# Minibinder variants against a bacterial polyketide cyclase / dehydrase and lipid transport protein

The target was a bacterial polyketide cyclase / dehydrase and lipid transport protein.

Target sequence: MSEASKSKVTIEVPAATVRELLFDLAGYPSWTTSIKSVTPDETGSDGRPTKVTMVIDAGVMKDRVTLSYDWSKVPESVSFSLEEADLLTEMSGSYLISDNGDDTTDVTYELVVKVSMPVPEMMRKKTEQSTVDLALSQLKKRAEA

Starting binder sequence: PSPELWRALYLRLAAFVARVIKEYKDKYGDDDDGDDEDAAEDKAFYLEAKSYHRVVLRELRAQ

Structure prediction before any mutation:
Amino acid sequence: MSEASKSKVTIEVPAATVRELLFDLAGYPSWTTSIKSVTPDETGSDGRPTKVTMVIDAGVMKDRVTLSYDWSKVPESVSFSLEEADLLTEMSGSYLISDNGDDTTDVTYELVVKVSMPVPEMMRKKTEQSTVDLALSQLKKRAEA
Amino acid sequence: PSPELWRALYLRLAAFVARVIKEYKDKYGDDDDGDDEDAAEDKAFYLEAKSYHRVVLRELRAQ
């Protein structure tokens, strides 16, 4: 089974606050532990980056990746996929942002990450799921600070 | 990926897998306290890590 790893978190701030953090890709190195740098390679007419290069250090997996970002479903969702990497063969995911109407926000994050070398499925999946959980935890912590 | 990138990845995998093995042994000891139903998932992950550790070490020796 190569389905995405997925989690949802409730963040106790309005959706606009969550979006300000989540849609600011250049800010990611300041509050995530895994994304060390973000360089916008291409920008669309709306000023949002459509192609970015990220240096990622997630412990075992260290890579330089180029991601394409799809902003066509903002403000509800943003998604990305891999164009190029040194070691990864897949990195695709999406955030879904739901305004609960009570100054809280649900964020659902889905992610698939694969490498070209064989890795046991339990180890691959557990690492992928931990990445999703950490990203949501760090977003919540930063948004609520 | 270059041979240097592959070797670096295998070295990080070896360290990661060794840590999984060590953490399991620290939590459950070398024997038998991990036989209850609550420990079954930890044991399955540990056994997978042990098996993969040998594969990773073999790959590193072949270089």

All structures and outcomes here were computed rather than measured, and real binding may differ.

Trial 1. The mutation p.Tyr52Leu replaced a tyrosine in binder helix 2 that hydrogen-bonded to the target's Pro118 backbone and touched Val119, Pro120 and Met123. The variant was predicted to bind worse than the starting design. It could not be placed reliably, perhaps because leucine lacks both the ring and the hydroxyl.

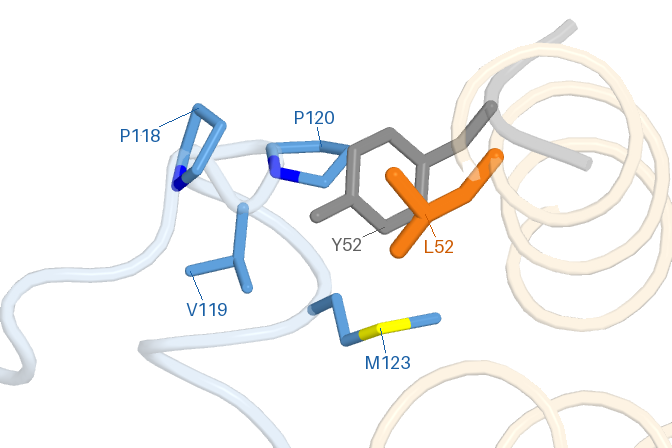
The p.Tyr52Leu site, with the old side chain gray, the new one orange, and target Pro118, Val119, Pro120 and Met123 blue. These views use one predicted model apiece and draw its polar contacts as dashes; some don't hold up in repeat predictions, and the text doesn't count them.

Trial 2. With p.Tyr52Ile, a β-branched side chain replaced the same tyrosine beside the target's Pro118 to Pro120 loop. This design came out behind the starting one in the prediction. Its binding mode was uncertain, and isoleucine may have been too short to cover the loop.

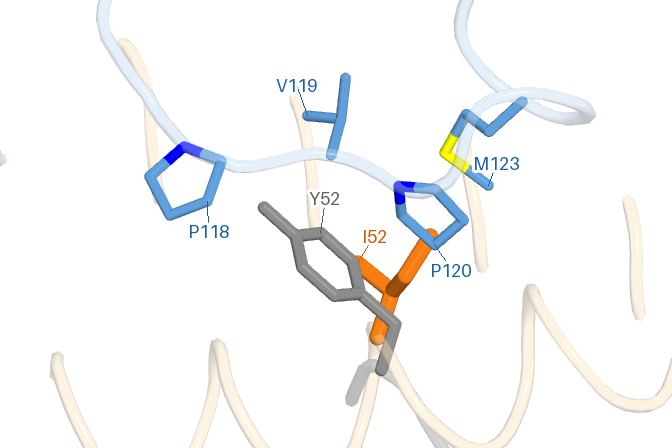
Mutation p.Tyr52Ile with target Pro118, Val119, Pro120 and Met123.

Trial 3. In binder helix 1, p.Phe16Leu removed a ring that lay against target Val60 and Met123. The change was predicted to weaken binding. No dependable complex emerged, possibly because leucine spanned the gap between these residues less well.

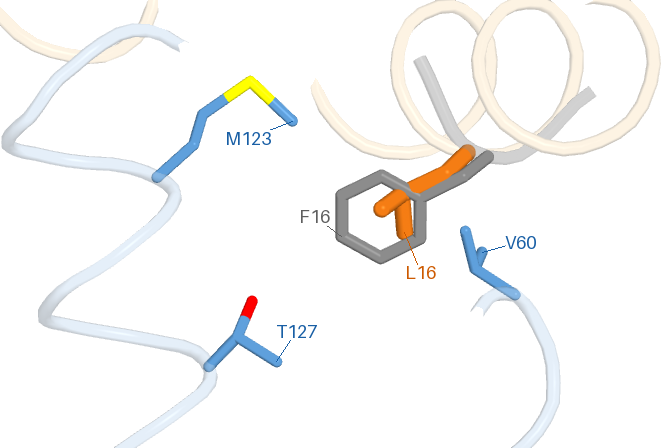
Mutation p.Phe16Leu with target Val60, Met123 and Thr127.

Trial 4. The mutation p.Leu13Trp enlarged a helix 1 residue whose only target contact was Val60. The variant was predicted to bind far better and became the parent sequence. Trp13 kept that contact, hydrogen-bonded to the Val60 backbone and reached target Met117, Val119, Met123 and Thr127. The indole probably filled a hydrophobic space that leucine had left open. Nearby, binder Arg12 exchanged its Val60 hydrogen bond for a salt bridge with target Asp57.

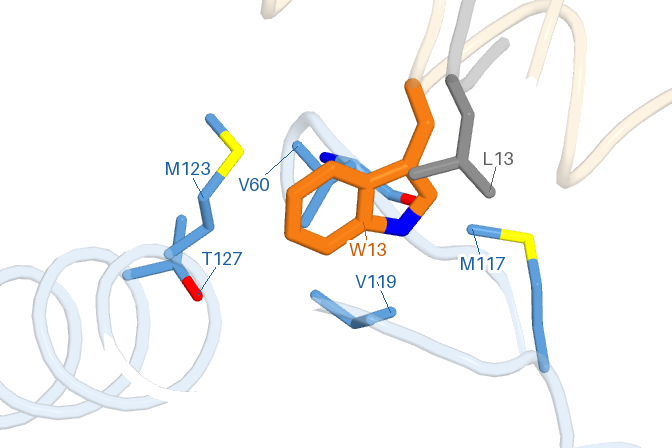
Mutation p.Leu13Trp with target Val60, Met117, Val119, Met123 and Thr127.

Trial 5. The mutations p.Glu48Lys and p.Tyr52Thr were made together in helix 2. Glu48 had touched target Pro120 and Met123, while Tyr52 had covered Met117 through Pro120 and Met123. The pair came out far behind the parent sequence in the prediction. No trustworthy placement resulted, and the charge reversal could not be separated from the loss of the ring.

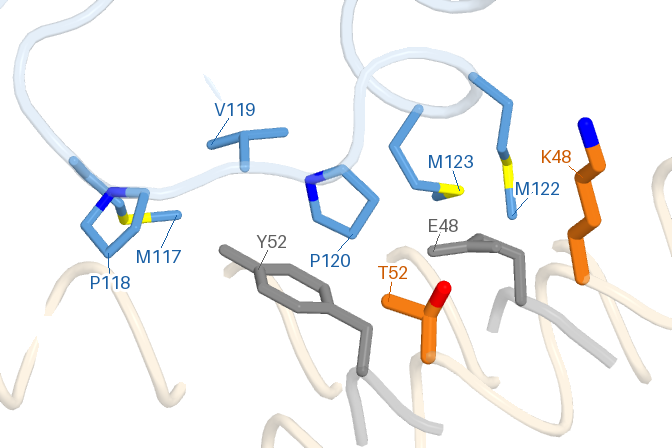
Mutations p.Glu48Lys and p.Tyr52Thr with target Met117 through Pro120, Met122 and Met123.

Trial 6. With p.Trp13Glu, a carboxylate replaced the indole lying among target Val60, Met117, Val119, Met123 and Thr127. The result was a far poorer predicted binder than the parent sequence. Its contacts were unresolved, but burying a charge among mostly nonpolar residues was probably costly.

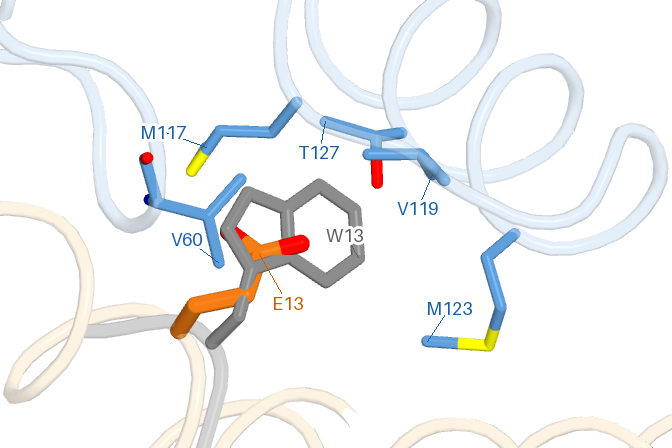
Mutation p.Trp13Glu with target Val60, Met117, Val119, Met123 and Thr127.

Trial 7. This trial combined p.Val17Thr in helix 1 with p.Phe45Tyr in helix 2. Val17 had touched target Met123, and Phe45 had rested on Met122, Met123 and Lys126 in a target helix. The design came out ahead in the prediction, and both mutations entered the parent sequence. The new residues kept the same partners, and binder Ala49 gained contact with Met123. Each added hydroxyl might have suited a partly exposed site, but neither mutation was tested alone.

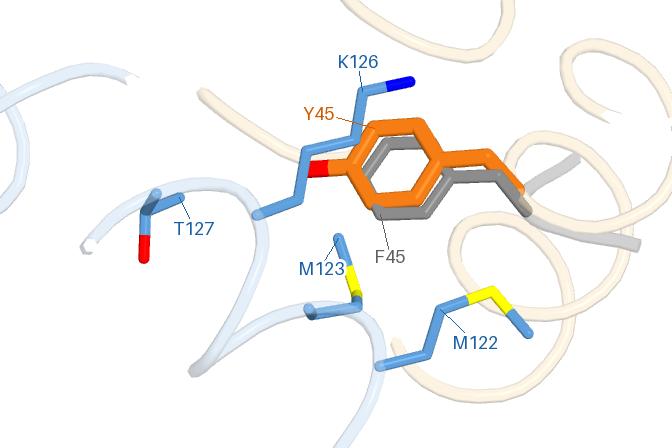
Mutation p.Phe45Tyr with target Met122, Met123, Lys126 and Thr127.

Trial 8. The mutation p.Arg12Glu reversed a charge in helix 1. In the current parent sequence, Arg12 hydrogen-bonded to the target's Val60 backbone and touched Val60 and Lys62. The reversal was predicted to weaken binding. Glu12 touched target Gly59 and Val60 and formed a salt bridge with Lys62. That pairing apparently did not make up for the hydrogen bonds to the target backbone lost at binder positions 12 and 52.

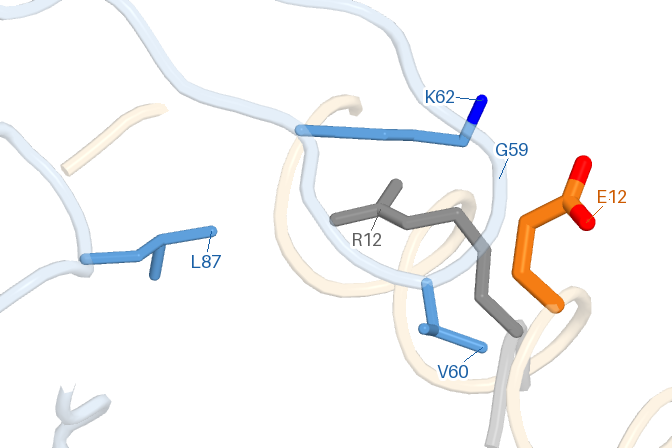
Mutation p.Arg12Glu with target Gly59, Val60, Lys62 and Leu87.

Trial 9. In p.Arg12Tyr, an aromatic ring replaced the same arginine beside target Val60 and Lys62. The variant was predicted to bind far worse than the parent sequence. Tyr12 lay against target Val60 and Met61 without the backbone hydrogen bond, and binder Trp13 lost contact with Val60. The rigid ring may have unseated helix 1, since binder Leu5 and Trp6 also lost contacts.

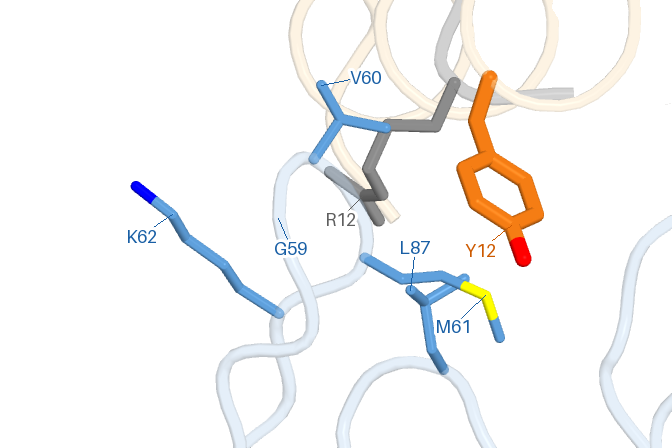
Mutation p.Arg12Tyr with target Gly59, Val60, Met61, Lys62 and Leu87.

Trial 10. The mutations p.Pro1Arg and p.Phe16Arg replaced the binder's N-terminal proline, which touched target Leu87, and the ring that met Val60, Met123 and Thr127. Together they gave a much poorer predicted binder. Arg1 found no stable partner, Arg16 retained only Val60, and binder Arg12 sat near the like-charged target Lys62. Lost hydrophobic contact and repulsion were plausible causes, though each mutation's share was unknown.

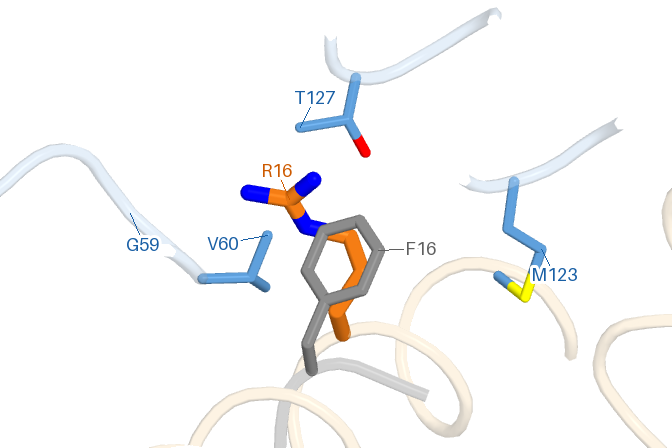
Mutation p.Phe16Arg with target Gly59, Val60, Met123 and Thr127.

Trial 11. The mutation p.Leu9Tyr altered a helix 1 leucine that contacted target Leu87 and Met117. In the prediction, it came out behind the parent sequence. Tyr9 touched target Val115 and Met117, while binder Trp13 and Tyr52 both lost Met117. The larger side chain may have disturbed the fit around that methionine.

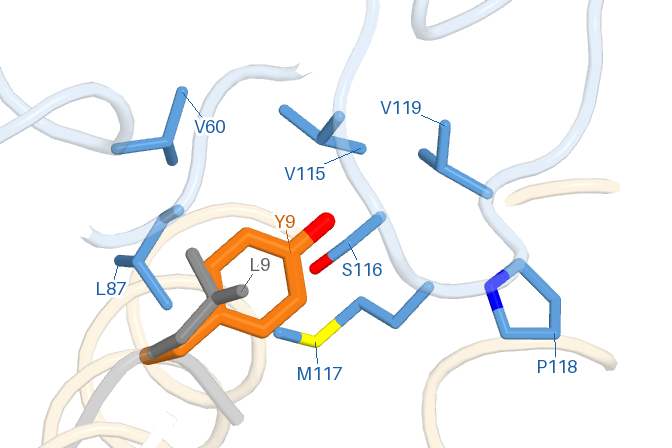
Mutation p.Leu9Tyr with target Val60, Leu87 and Val115 through Val119.

Trial 12. With p.Trp6Tyr, a smaller aromatic replaced a helix 1 tryptophan lying on target Ser116 and Met117. Predicted binding was about the same, and the parent sequence was retained. Tyr6 touched only Ser116, suggesting that contact with Met117 from this position mattered little.

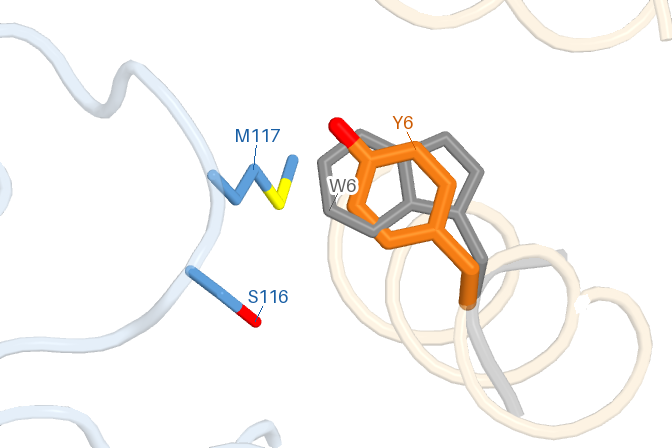
Mutation p.Trp6Tyr with target Ser116 and Met117.

Trial 13. The mutation p.Phe16Ala left a methyl group where the ring had met target Val60, Met123 and Thr127. It was predicted to weaken binding greatly. Ala16 only grazed Val60, probably leaving a hydrophobic patch uncovered. New hydrogen bonds from binder Glu48 to the target's Met122 and Met123 backbone apparently did not compensate.

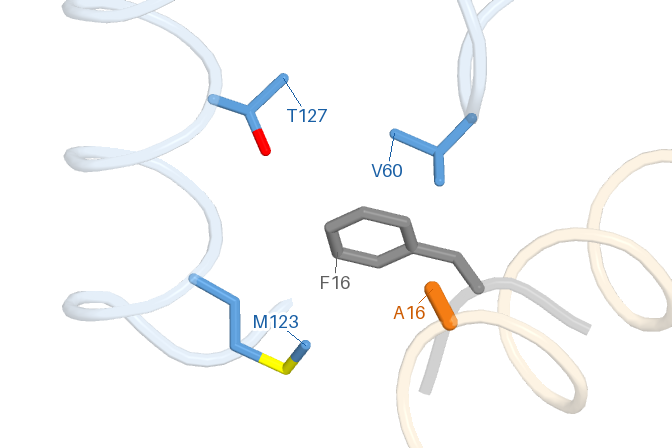
Mutation p.Phe16Ala with target Val60, Met123 and Thr127.

Trial 14. In p.Trp13Lys, a flexible, positively charged side chain replaced the indole that contacted target Val60, Met117, Val119 and Met123. The variant came out far behind in the prediction. Its position on the target was uncertain, and these nonpolar side chains probably offered little to an ammonium group.

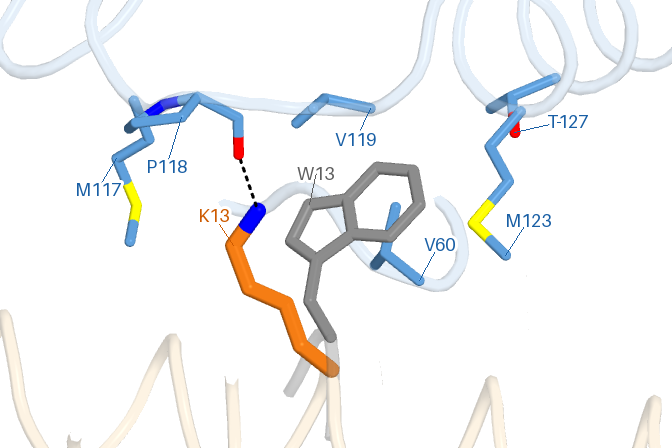
Mutation p.Trp13Lys with target Val60, Met117 through Val119, Met123 and Thr127.

Trial 15. The mutation p.Glu48Ser shortened the helix 2 residue next to target Pro120 and Met123. The design came out roughly level in the prediction and was not carried forward. Ser48 only brushed target Pro120, Met122 and Met123, so neither the length nor the charge of glutamate seemed essential.

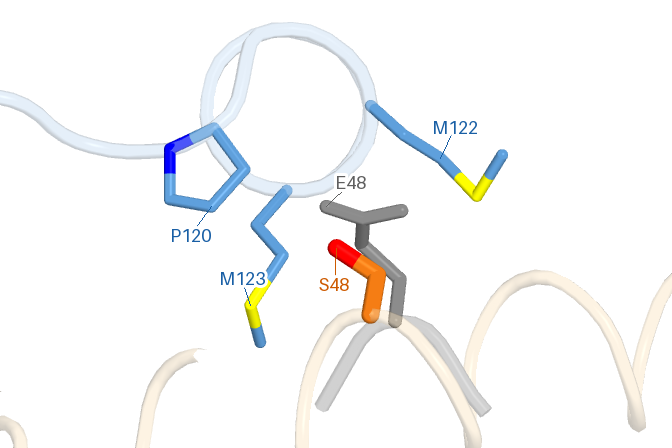
Mutation p.Glu48Ser with target Pro120, Met122 and Met123.

Trial 16. With p.Trp13Leu, the starting residue replaced the tryptophan spanning target Val60, Met117, Val119 and Met123. This variant was predicted to bind far worse than the parent sequence. Leu13 reached only Val60 and Met117, and binder Glu48 and Ala49 no longer packed against target Met123. The site appeared to need size as well as hydrophobicity.

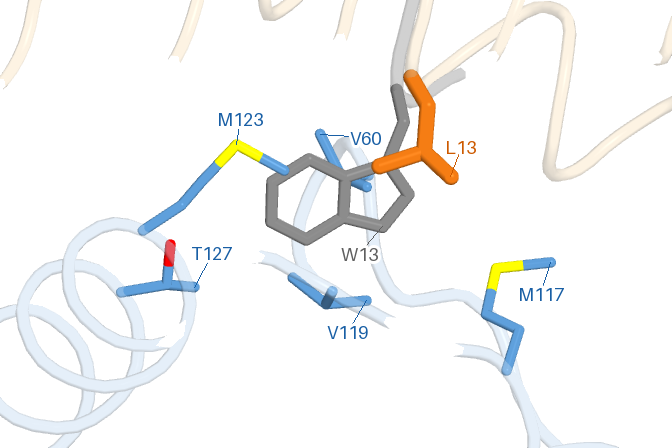
Mutation p.Trp13Leu with target Val60, Met117, Val119, Met123 and Thr127.

Trial 17. The mutation p.Trp13Glu was made in the parent sequence now carrying Thr17 and Tyr45, where the indole touched target Val60, Met117, Val119 and Met123. It gave a far poorer predicted binder. As in trial 6, no reliable complex was obtained, consistent with a site unsuited to charge.

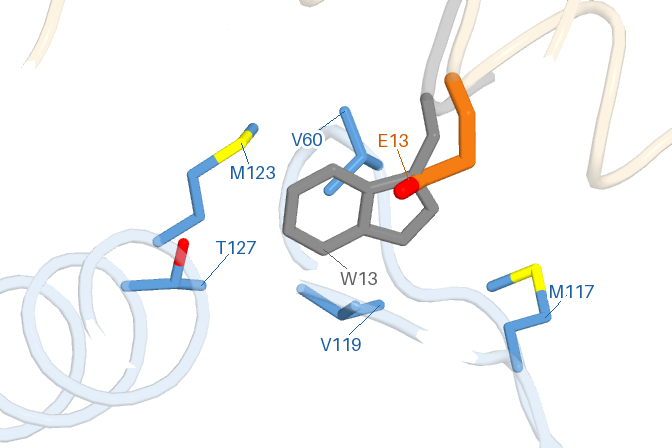
Mutation p.Trp13Glu with target Val60, Met117, Val119, Met123 and Thr127.

Trial 18. The mutation p.Phe16Tyr added a hydroxyl to the ring facing target Val60, Met123 and Thr127. It was predicted to strengthen binding and joined the parent sequence. Tyr16 kept the same partners and made no new hydrogen bond to the target, so the contacts did not explain the gain.

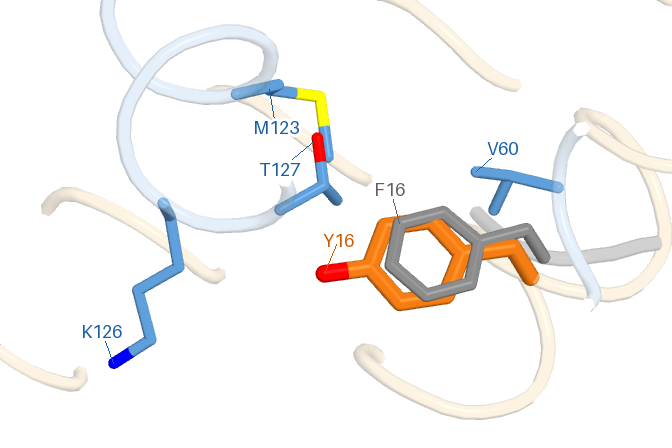
Mutation p.Phe16Tyr with target Val60, Met123, Lys126 and Thr127.

Trial 19. In p.Thr17Ile, a nonpolar side chain replaced the threonine touching target Met123. Predicted binding was essentially unchanged, and the parent sequence kept Thr17. Ile17 also touched Met123, with some neighbouring contacts rearranged, suggesting that the position did not require a hydroxyl.

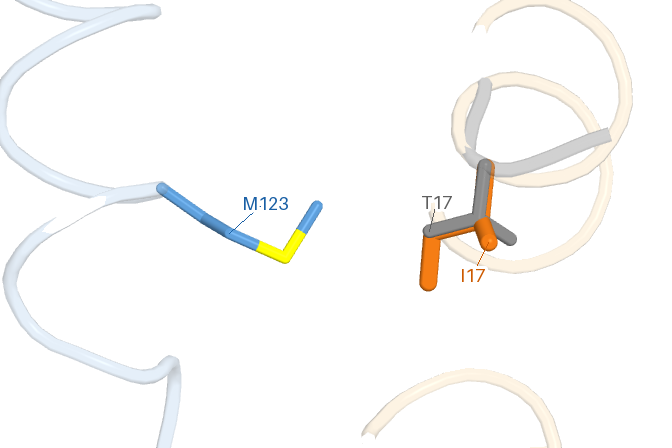
Mutation p.Thr17Ile with target Met123.

The best design overall came from trial 18 and carried p.Leu13Trp, p.Phe16Tyr, p.Val17Thr and p.Phe45Tyr. It was predicted to bind far better than the starting design, with a confidently modelled interface.

Final binder sequence: PSPELWRALYLRWAAYTARVIKEYKDKYGDDDDGDDEDAAEDKAYYLEAKSYHRVVLRELRAQ

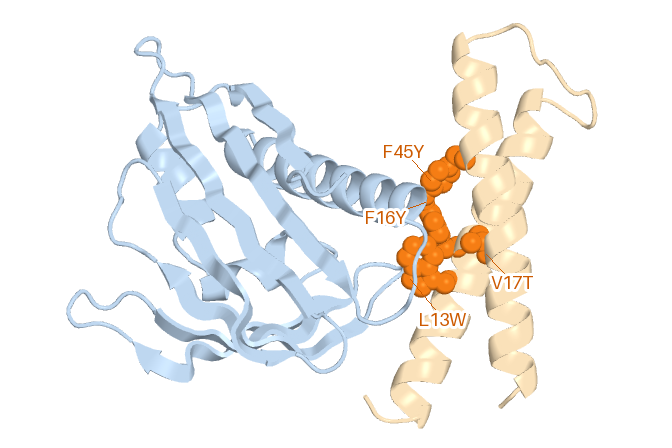
The final complex, with the target pale blue, the binder pale orange and the side chains that differ from the start as orange spheres.

The predictions favored large aromatic side chains over the target's hydrophobic surface of Val60, the Met117 to Pro120 loop and Met123. Binder positions 13, 16 and 52 appeared to carry the interface. Position 13 did best with tryptophan, which bridged that surface and could hydrogen-bond to the Val60 backbone. Position 16 favored a ring, with tyrosine ahead of phenylalanine, and position 52 favored tyrosine, which bonded to the target's Pro118 backbone.

Around this core, the predictions preferred binder Arg12 for polar contacts near target Asp57 and Val60, and leucine over tyrosine at binder position 9. Binder Thr17 and Tyr45 were favored as a pair, while Tyr6, Ile17 and Ser48 were each tolerated. The changes to avoid for predicted binding were charged residues at binder position 13, smaller aliphatic residues at 13, 16 or 52, and glutamate or especially tyrosine at 12.